The surface we are looking at is mostly helical: a stretch near the N-terminus of a bacterial plasmid stabilization protein, with a neighboring patch from its C-terminal strand and tail. A nanobody lies across both.

Here is the target: MRLQWSGKALSDLVRLHEFLAAVNKPAAARVVKSLTAATAGLIANPRIGEKREEFEPGEVRRILVGQYEMRYEIVESTVYVLRLWHTREER

And here is the starting nanobody, numbered sequentially along its chain: QVQLQESGGGSVQPGGSLTLSCAASGYTSRFYGMGWFRQAPGKENEGVAAINDSGGLTTYADSVKGRFTISRDNAKDTVYLRMNSLKPEDTAIYYCASFRLSTVYTKGKTYWGQGTQVTVSS

At the outset, the nanobody's CDR2 gathers around the target's F19 and reaches toward H86, R88 and E90. CDR3 follows the target helix from L10 to E18, while framework residues Y60 and D62 hydrogen-bond to the target's N24. Every swap is in the nanobody, and each variant is compared with the current lead, the best design so far. The structures and binding effects we discuss all come from prediction, and none has been measured.

## Variant 1: positions 54 and 57

We begin in CDR2 with S54E and L57D, a pair the calculation strongly disfavors. In the lead, S54 rests against the target's E90, and L57 against its F19 and H86. The variant has no reliable pose, so we can only infer the trouble: one new carboxylate would face an acidic residue, and the other would replace a hydrophobic contact.

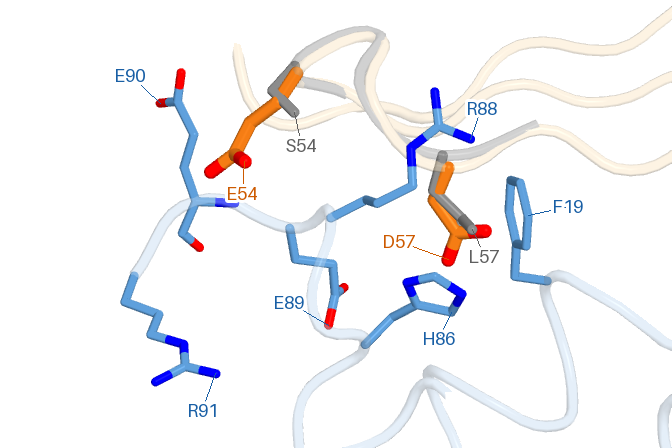
S54E and L57D on the lead's pose near target F19, H86 and E90, with old side chains gray, new ones orange and target residues blue. In every panel, a dashed line is a polar contact in that particular model; the text follows the consensus of the predictions, so the two can differ.

## Variant 2: positions 50 and 58

A50L with T58V is heavily disfavored. The small A50 sits against the target's F19, which T58 only grazes. No dependable complex emerges. Leucine may crowd the ring, though we cannot separate the two swaps.

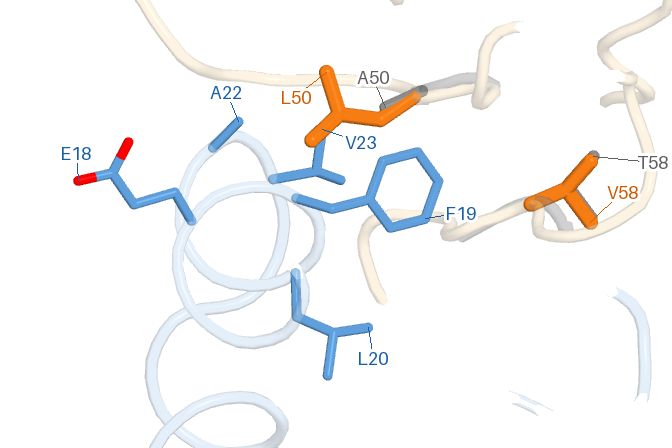
A50L and T58V overlaid on the lead's pose, beside target F19, A22 and V23.

## Variant 3: positions 52 and 57

The calculation also disfavors N52K plus L57S by a wide margin. Both original residues lie against the target's F19, and the variant cannot be placed with confidence. A charged lysine and a small polar serine plausibly make a poor cover for an aromatic ring.

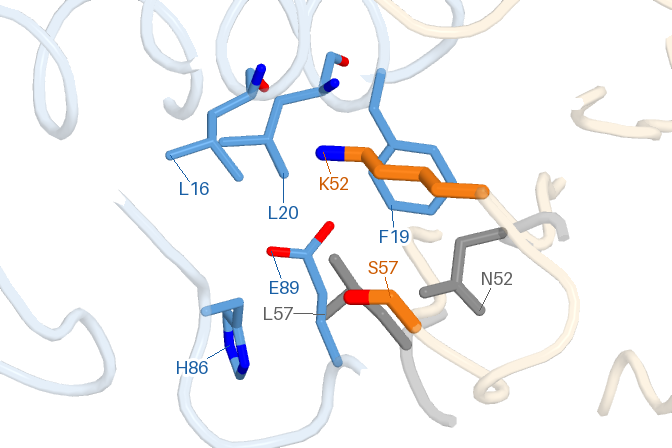
N52K and L57S overlaid on the lead's pose, near target F19 and H86.

## Variant 4: positions 51 and 101

Next come I51P in CDR2 and L101F in CDR3, together strongly disfavored. I51 hardly meets the target's F19, while L101 leans on its R15. An aromatic ring can stack on arginine, but with no trustworthy pose we have no sign that this one does.

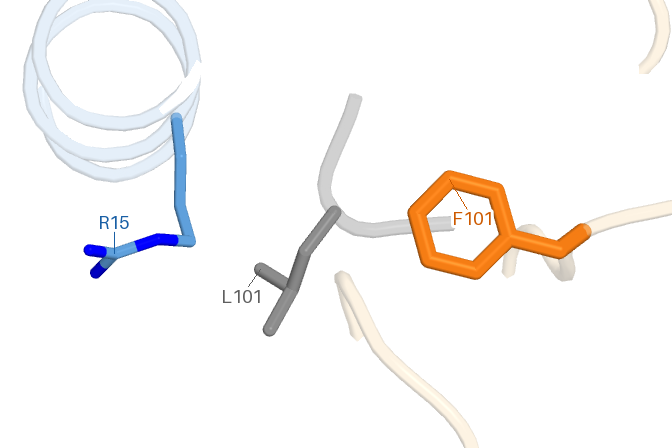
L101F overlaid on the lead's pose, next to target R15.

## Variant 5: positions 50, 51 and 59

A50K, I51Y and T59Q are sharply disfavored as a set, and the binding geometry becomes uncertain. In the lead, A50 touches the target's F19, I51 skims it, and T59 nestles among F19, L20 and V23. Long polar side chains at 50 and 59 seem ill suited to that greasy patch.

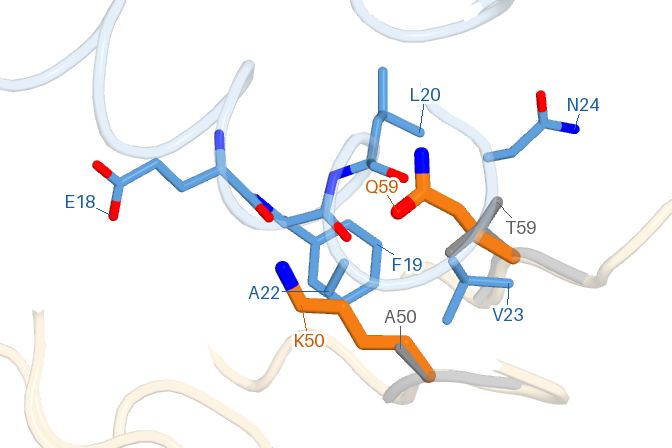
A50K and T59Q overlaid on the lead's pose, near target F19, L20 and V23.

## Variant 6: position 51

I51P on its own is strongly disfavored by the calculation, again without a clear pose. Its faint contact with the target's F19 cannot explain that. Proline removes a backbone NH and restricts the chain, so it may distort the strand leading into CDR2. This swap could therefore account for variant 4 without any help from L101F.

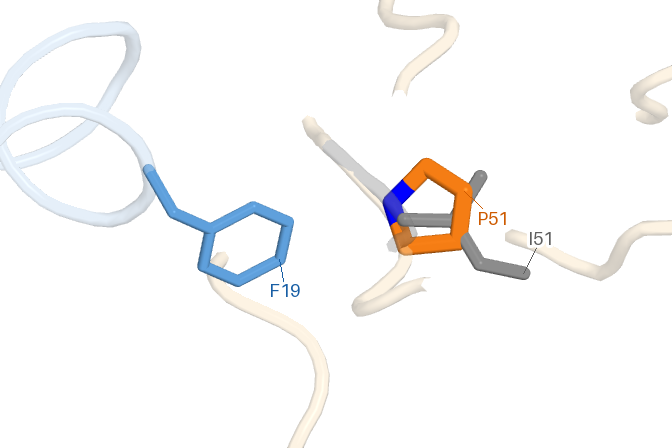
I51P overlaid on the lead's pose, with target F19.

## Variant 7: positions 51, 57 and 103

The combination of I51L, L57N and T103N is heavily disfavored. It alters the supporting I51, the L57 contact with target F19 and H86, and the T103 contact with target S11. There is no credible pose to inspect, but notice that a polar residue at 57 once more accompanies a loss.

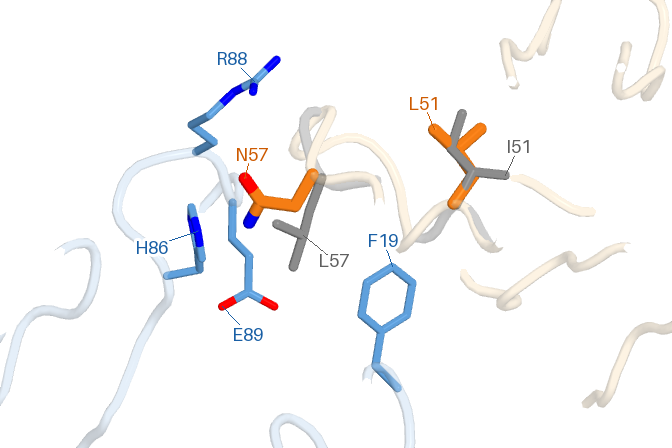
I51L and L57N overlaid on the lead's pose, near target F19 and H86.

## Variant 8: position 56

The single swap G56D is disfavored, plainly though less severely. The backbone of G56 hydrogen-bonds to the target's R88. Aspartate might look like a natural partner for arginine, yet no convincing pose results. The turn may need glycine's conformational freedom, or the target's nearby E90 may repel the charge.

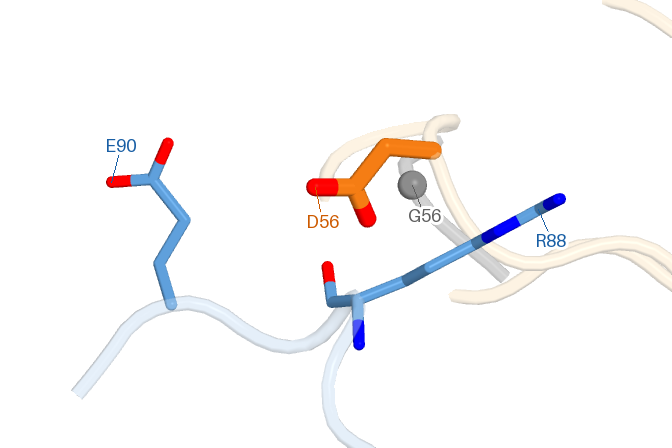
G56D with target R88 and E90.

## Variant 9: positions 57 and 59

L57I with T59V is favored by the calculation and becomes the current lead. I57 keeps the target's F19 and H86 and also reaches R88 and E89. V59 retains F19, L20 and V23, offering them a methyl where threonine had a hydroxyl. Either change could improve the nonpolar fit, and together they win even though the binder's V104 loses its packing against target S11.

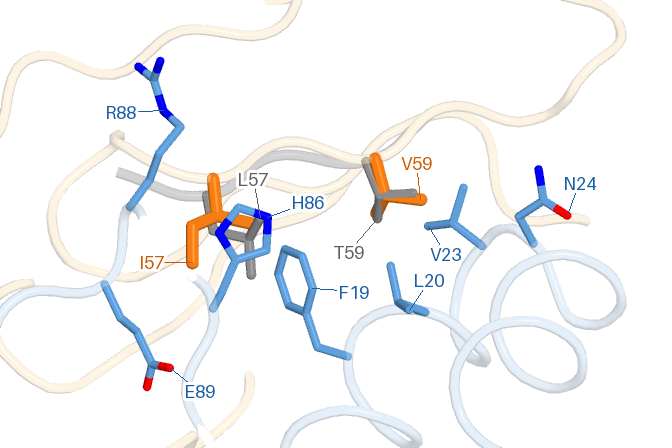
L57I and T59V among target F19, L20, V23, H86, R88 and E89.

## Variant 10: positions 51, 56 and 104

With I51N, G56S and V104L, we get a strongly disfavored variant whose placement is unresolved. V104 has no persistent target contact in this lead. The other swaps disturb positions already shown to be sensitive, the isoleucine supporting CDR2 and the glycine bonded to target R88, so we learn little about leucine at 104.

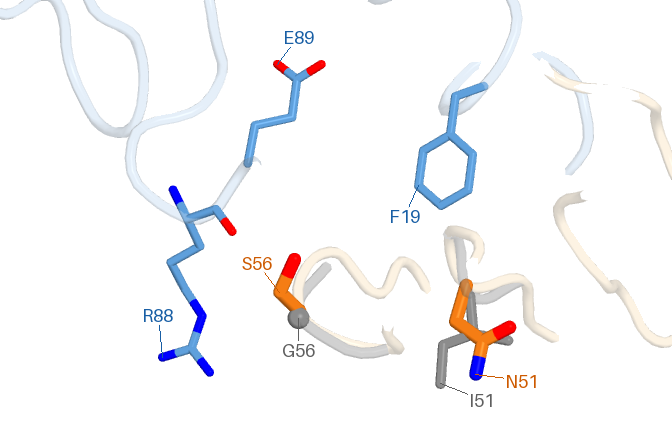
I51N and G56S overlaid on the lead's pose, near target F19 and R88.

## Variant 11: positions 56 and 102

The calculation heavily disfavors G56S paired with S102G, and finds no reliable pose. S102 makes no lasting target contact in this lead, though glycine could loosen CDR3. Serine at 56 may again upset the turn beside target R88.

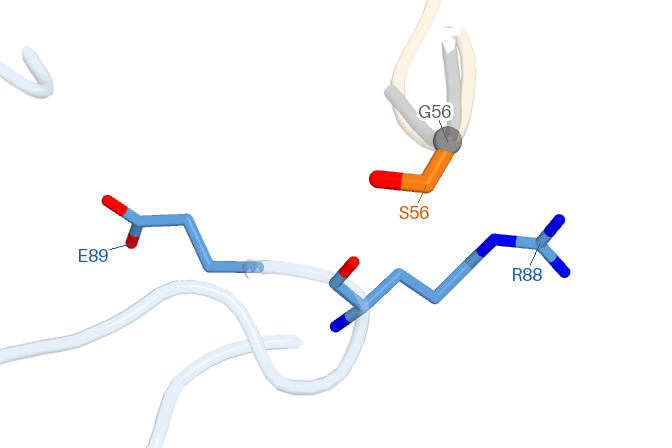
G56S overlaid on the lead's pose, beside target R88 and E89.

## Variant 12: positions 33, 101 and 104

G33N, L101P and V104L are favored together, and all carry forward. In CDR1, N33 meets the target's F19, where glycine made no regular contact. Position 101 moves from F19 to the target's R15, and L104 settles against G7, L10 and S11. The binder's S102 also gains backbone and side-chain hydrogen bonds to target E18. Proline may hold CDR3 in a helpful shape, but the credit belongs to the group.

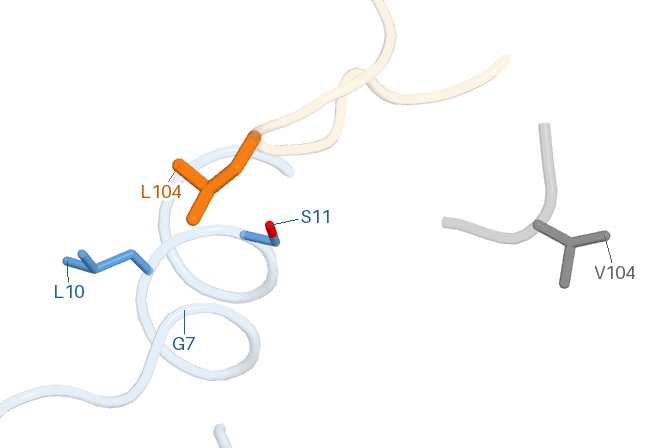
V104L near target G7, L10 and S11, with the old binder overlaid on the new pose.

## Variant 13: position 99

F99W, alone in CDR3, is strongly favored by the calculation and gives us a new lead. Phenylalanine lies against the target's F19, whereas tryptophan rests on A22. Alanine's tiny side chain leaves room on the helix surface, and the broader indole probably covers it well.

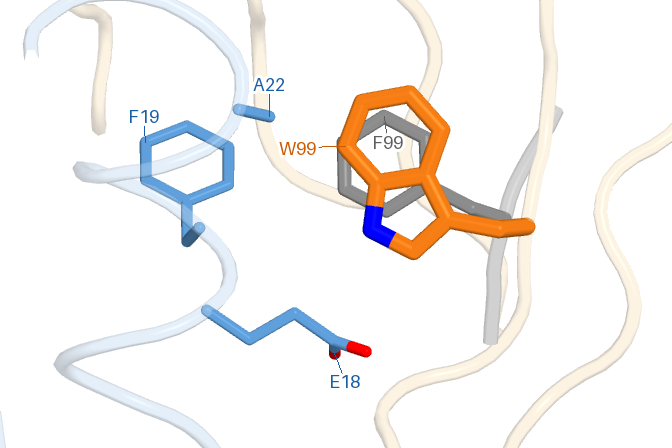
F99W beside target E18, F19 and A22.

## Variant 14: positions 99 and 102

Reversing that swap with W99F, alongside S102I, is disfavored. F99 finds no consistent partner, and the binder's framework F37 also loses target A22. I102 touches target E18 but gives up the hydrogen bonds. Farther along CDR3, T103, L104 and Y105 pick up target R15, V14 and S11 respectively, which apparently does not compensate.

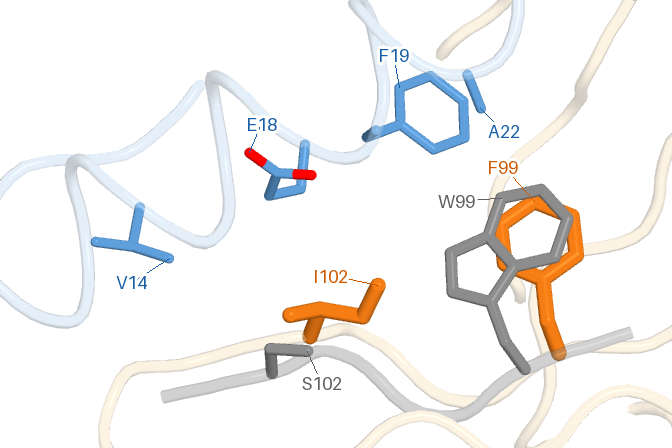
W99F and S102I near target V14, E18, F19 and A22.

## Variant 15: positions 51, 101 and 103

I51L, P101W and T103S leave the design strongly disfavored. L51 remains marginal to the interface, W101 adds target F19 to R15, and S103 drops threonine's light touch on target S11 and V14. Meanwhile the binder's L104 loses both packing and a backbone hydrogen bond to S11, and I57 slips off target R88. The bulky ring may be displacing its neighbors.

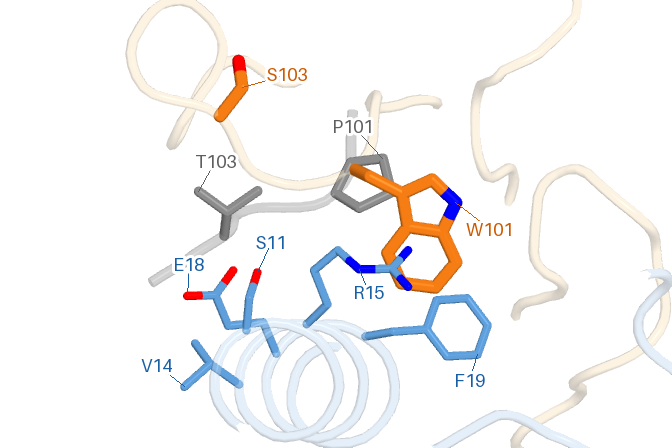
P101W and T103S along target S11, V14, R15 and F19.

## Variant 16: positions 52, 58 and 104

For N52L, T58I and L104F, the result is heavily disfavored, with no settled pose. In the lead, N52 lies on target F19, T58 brushes it, and L104 fits against target L10 and S11. All three replacements are hydrophobic and somewhat larger, so crowding is possible, but we cannot locate it.

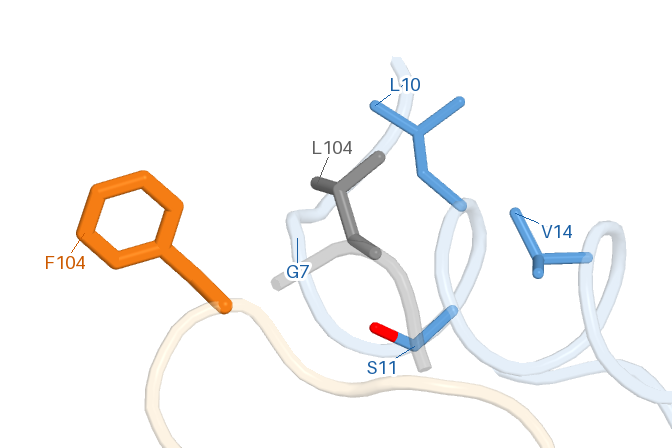
L104F overlaid on the lead's pose, near target G7, L10, S11 and V14.

## Variant 17: position 59

The calculation strongly disfavors V59W. Tryptophan keeps target L20 and V23 but trades F19 for N24, and the framework hydrogen bonds from Y60 and D62 to N24 disappear. The binder's F37 leaves target A22 and joins A50 and W99 against V23. The ring seems too large here, shifting the nanobody along the helix.

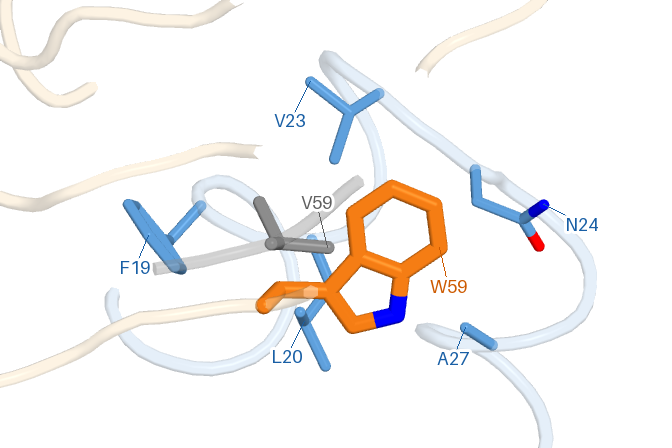
V59W among target F19, L20, V23 and N24.

## Variant 18: positions 33, 100 and 102

N33R, R100V and S102G are sharply disfavored. R33 still touches target F19 but brings positive charge close to target R15, a likely repulsion. V100 loses arginine's faint contact with target E18, and G102 keeps only the backbone hydrogen bond to it. The binder's P101 also leaves R15, and L104 loses its hydrogen bond to target S11.

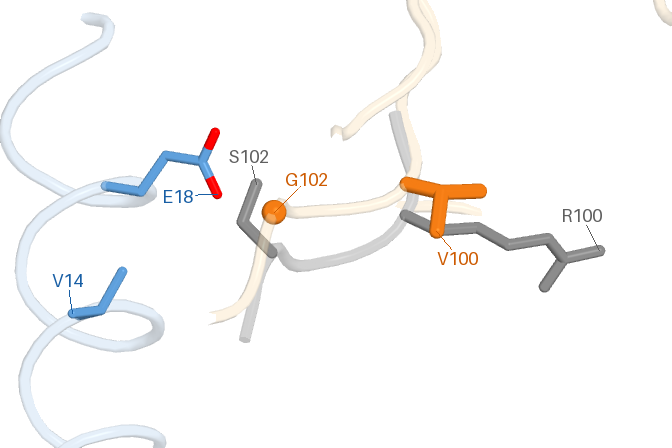
R100V and S102G near target V14 and E18.

## What the target asks of a binder

The best design overall is variant 13, carrying G33N, L57I, T59V, F99W, L101P and V104L. The calculation favors it greatly over the start and models its interface confidently.

Its sequence is: QVQLQESGGGSVQPGGSLTLSCAASGYTSRFYNMGWFRQAPGKENEGVAAINDSGGITVYADSVKGRFTISRDNAKDTVYLRMNSLKPEDTAIYYCASWRPSTLYTKGKTYWGQGTQVTVSS

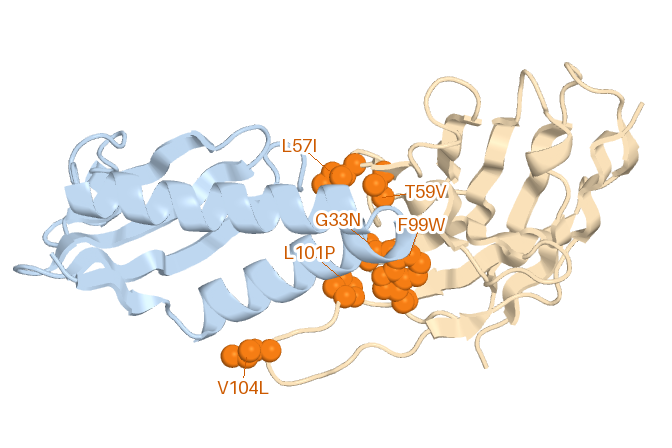
The final complex, with the target pale blue, the binder pale orange and side chains that differ from the start as orange spheres.

The predictions favor a close, uncharged surround for the target's F19, supplied by the binder's N33, A50, N52, I57 and V59. Compact, branched hydrophobic residues suit 57 and 59, and tryptophan at 99, over target A22, brings the clearest single gain. Along the rest of the helix, the preferred CDR3 has proline at 101 against R15, serine at 102 hydrogen-bonding to E18, and leucine at 104 against L10 and S11, although none was tested alone.

They also favor keeping I51, the G56 backbone bond to target R88, and the framework bonds to target N24. The clearest things to avoid are proline at 51, aspartate at 56 and tryptophan at 59. Evidence from combined swaps also argues against polar residues at 57, bulk at 50 or 101, and like charges facing the target's R15 or E90.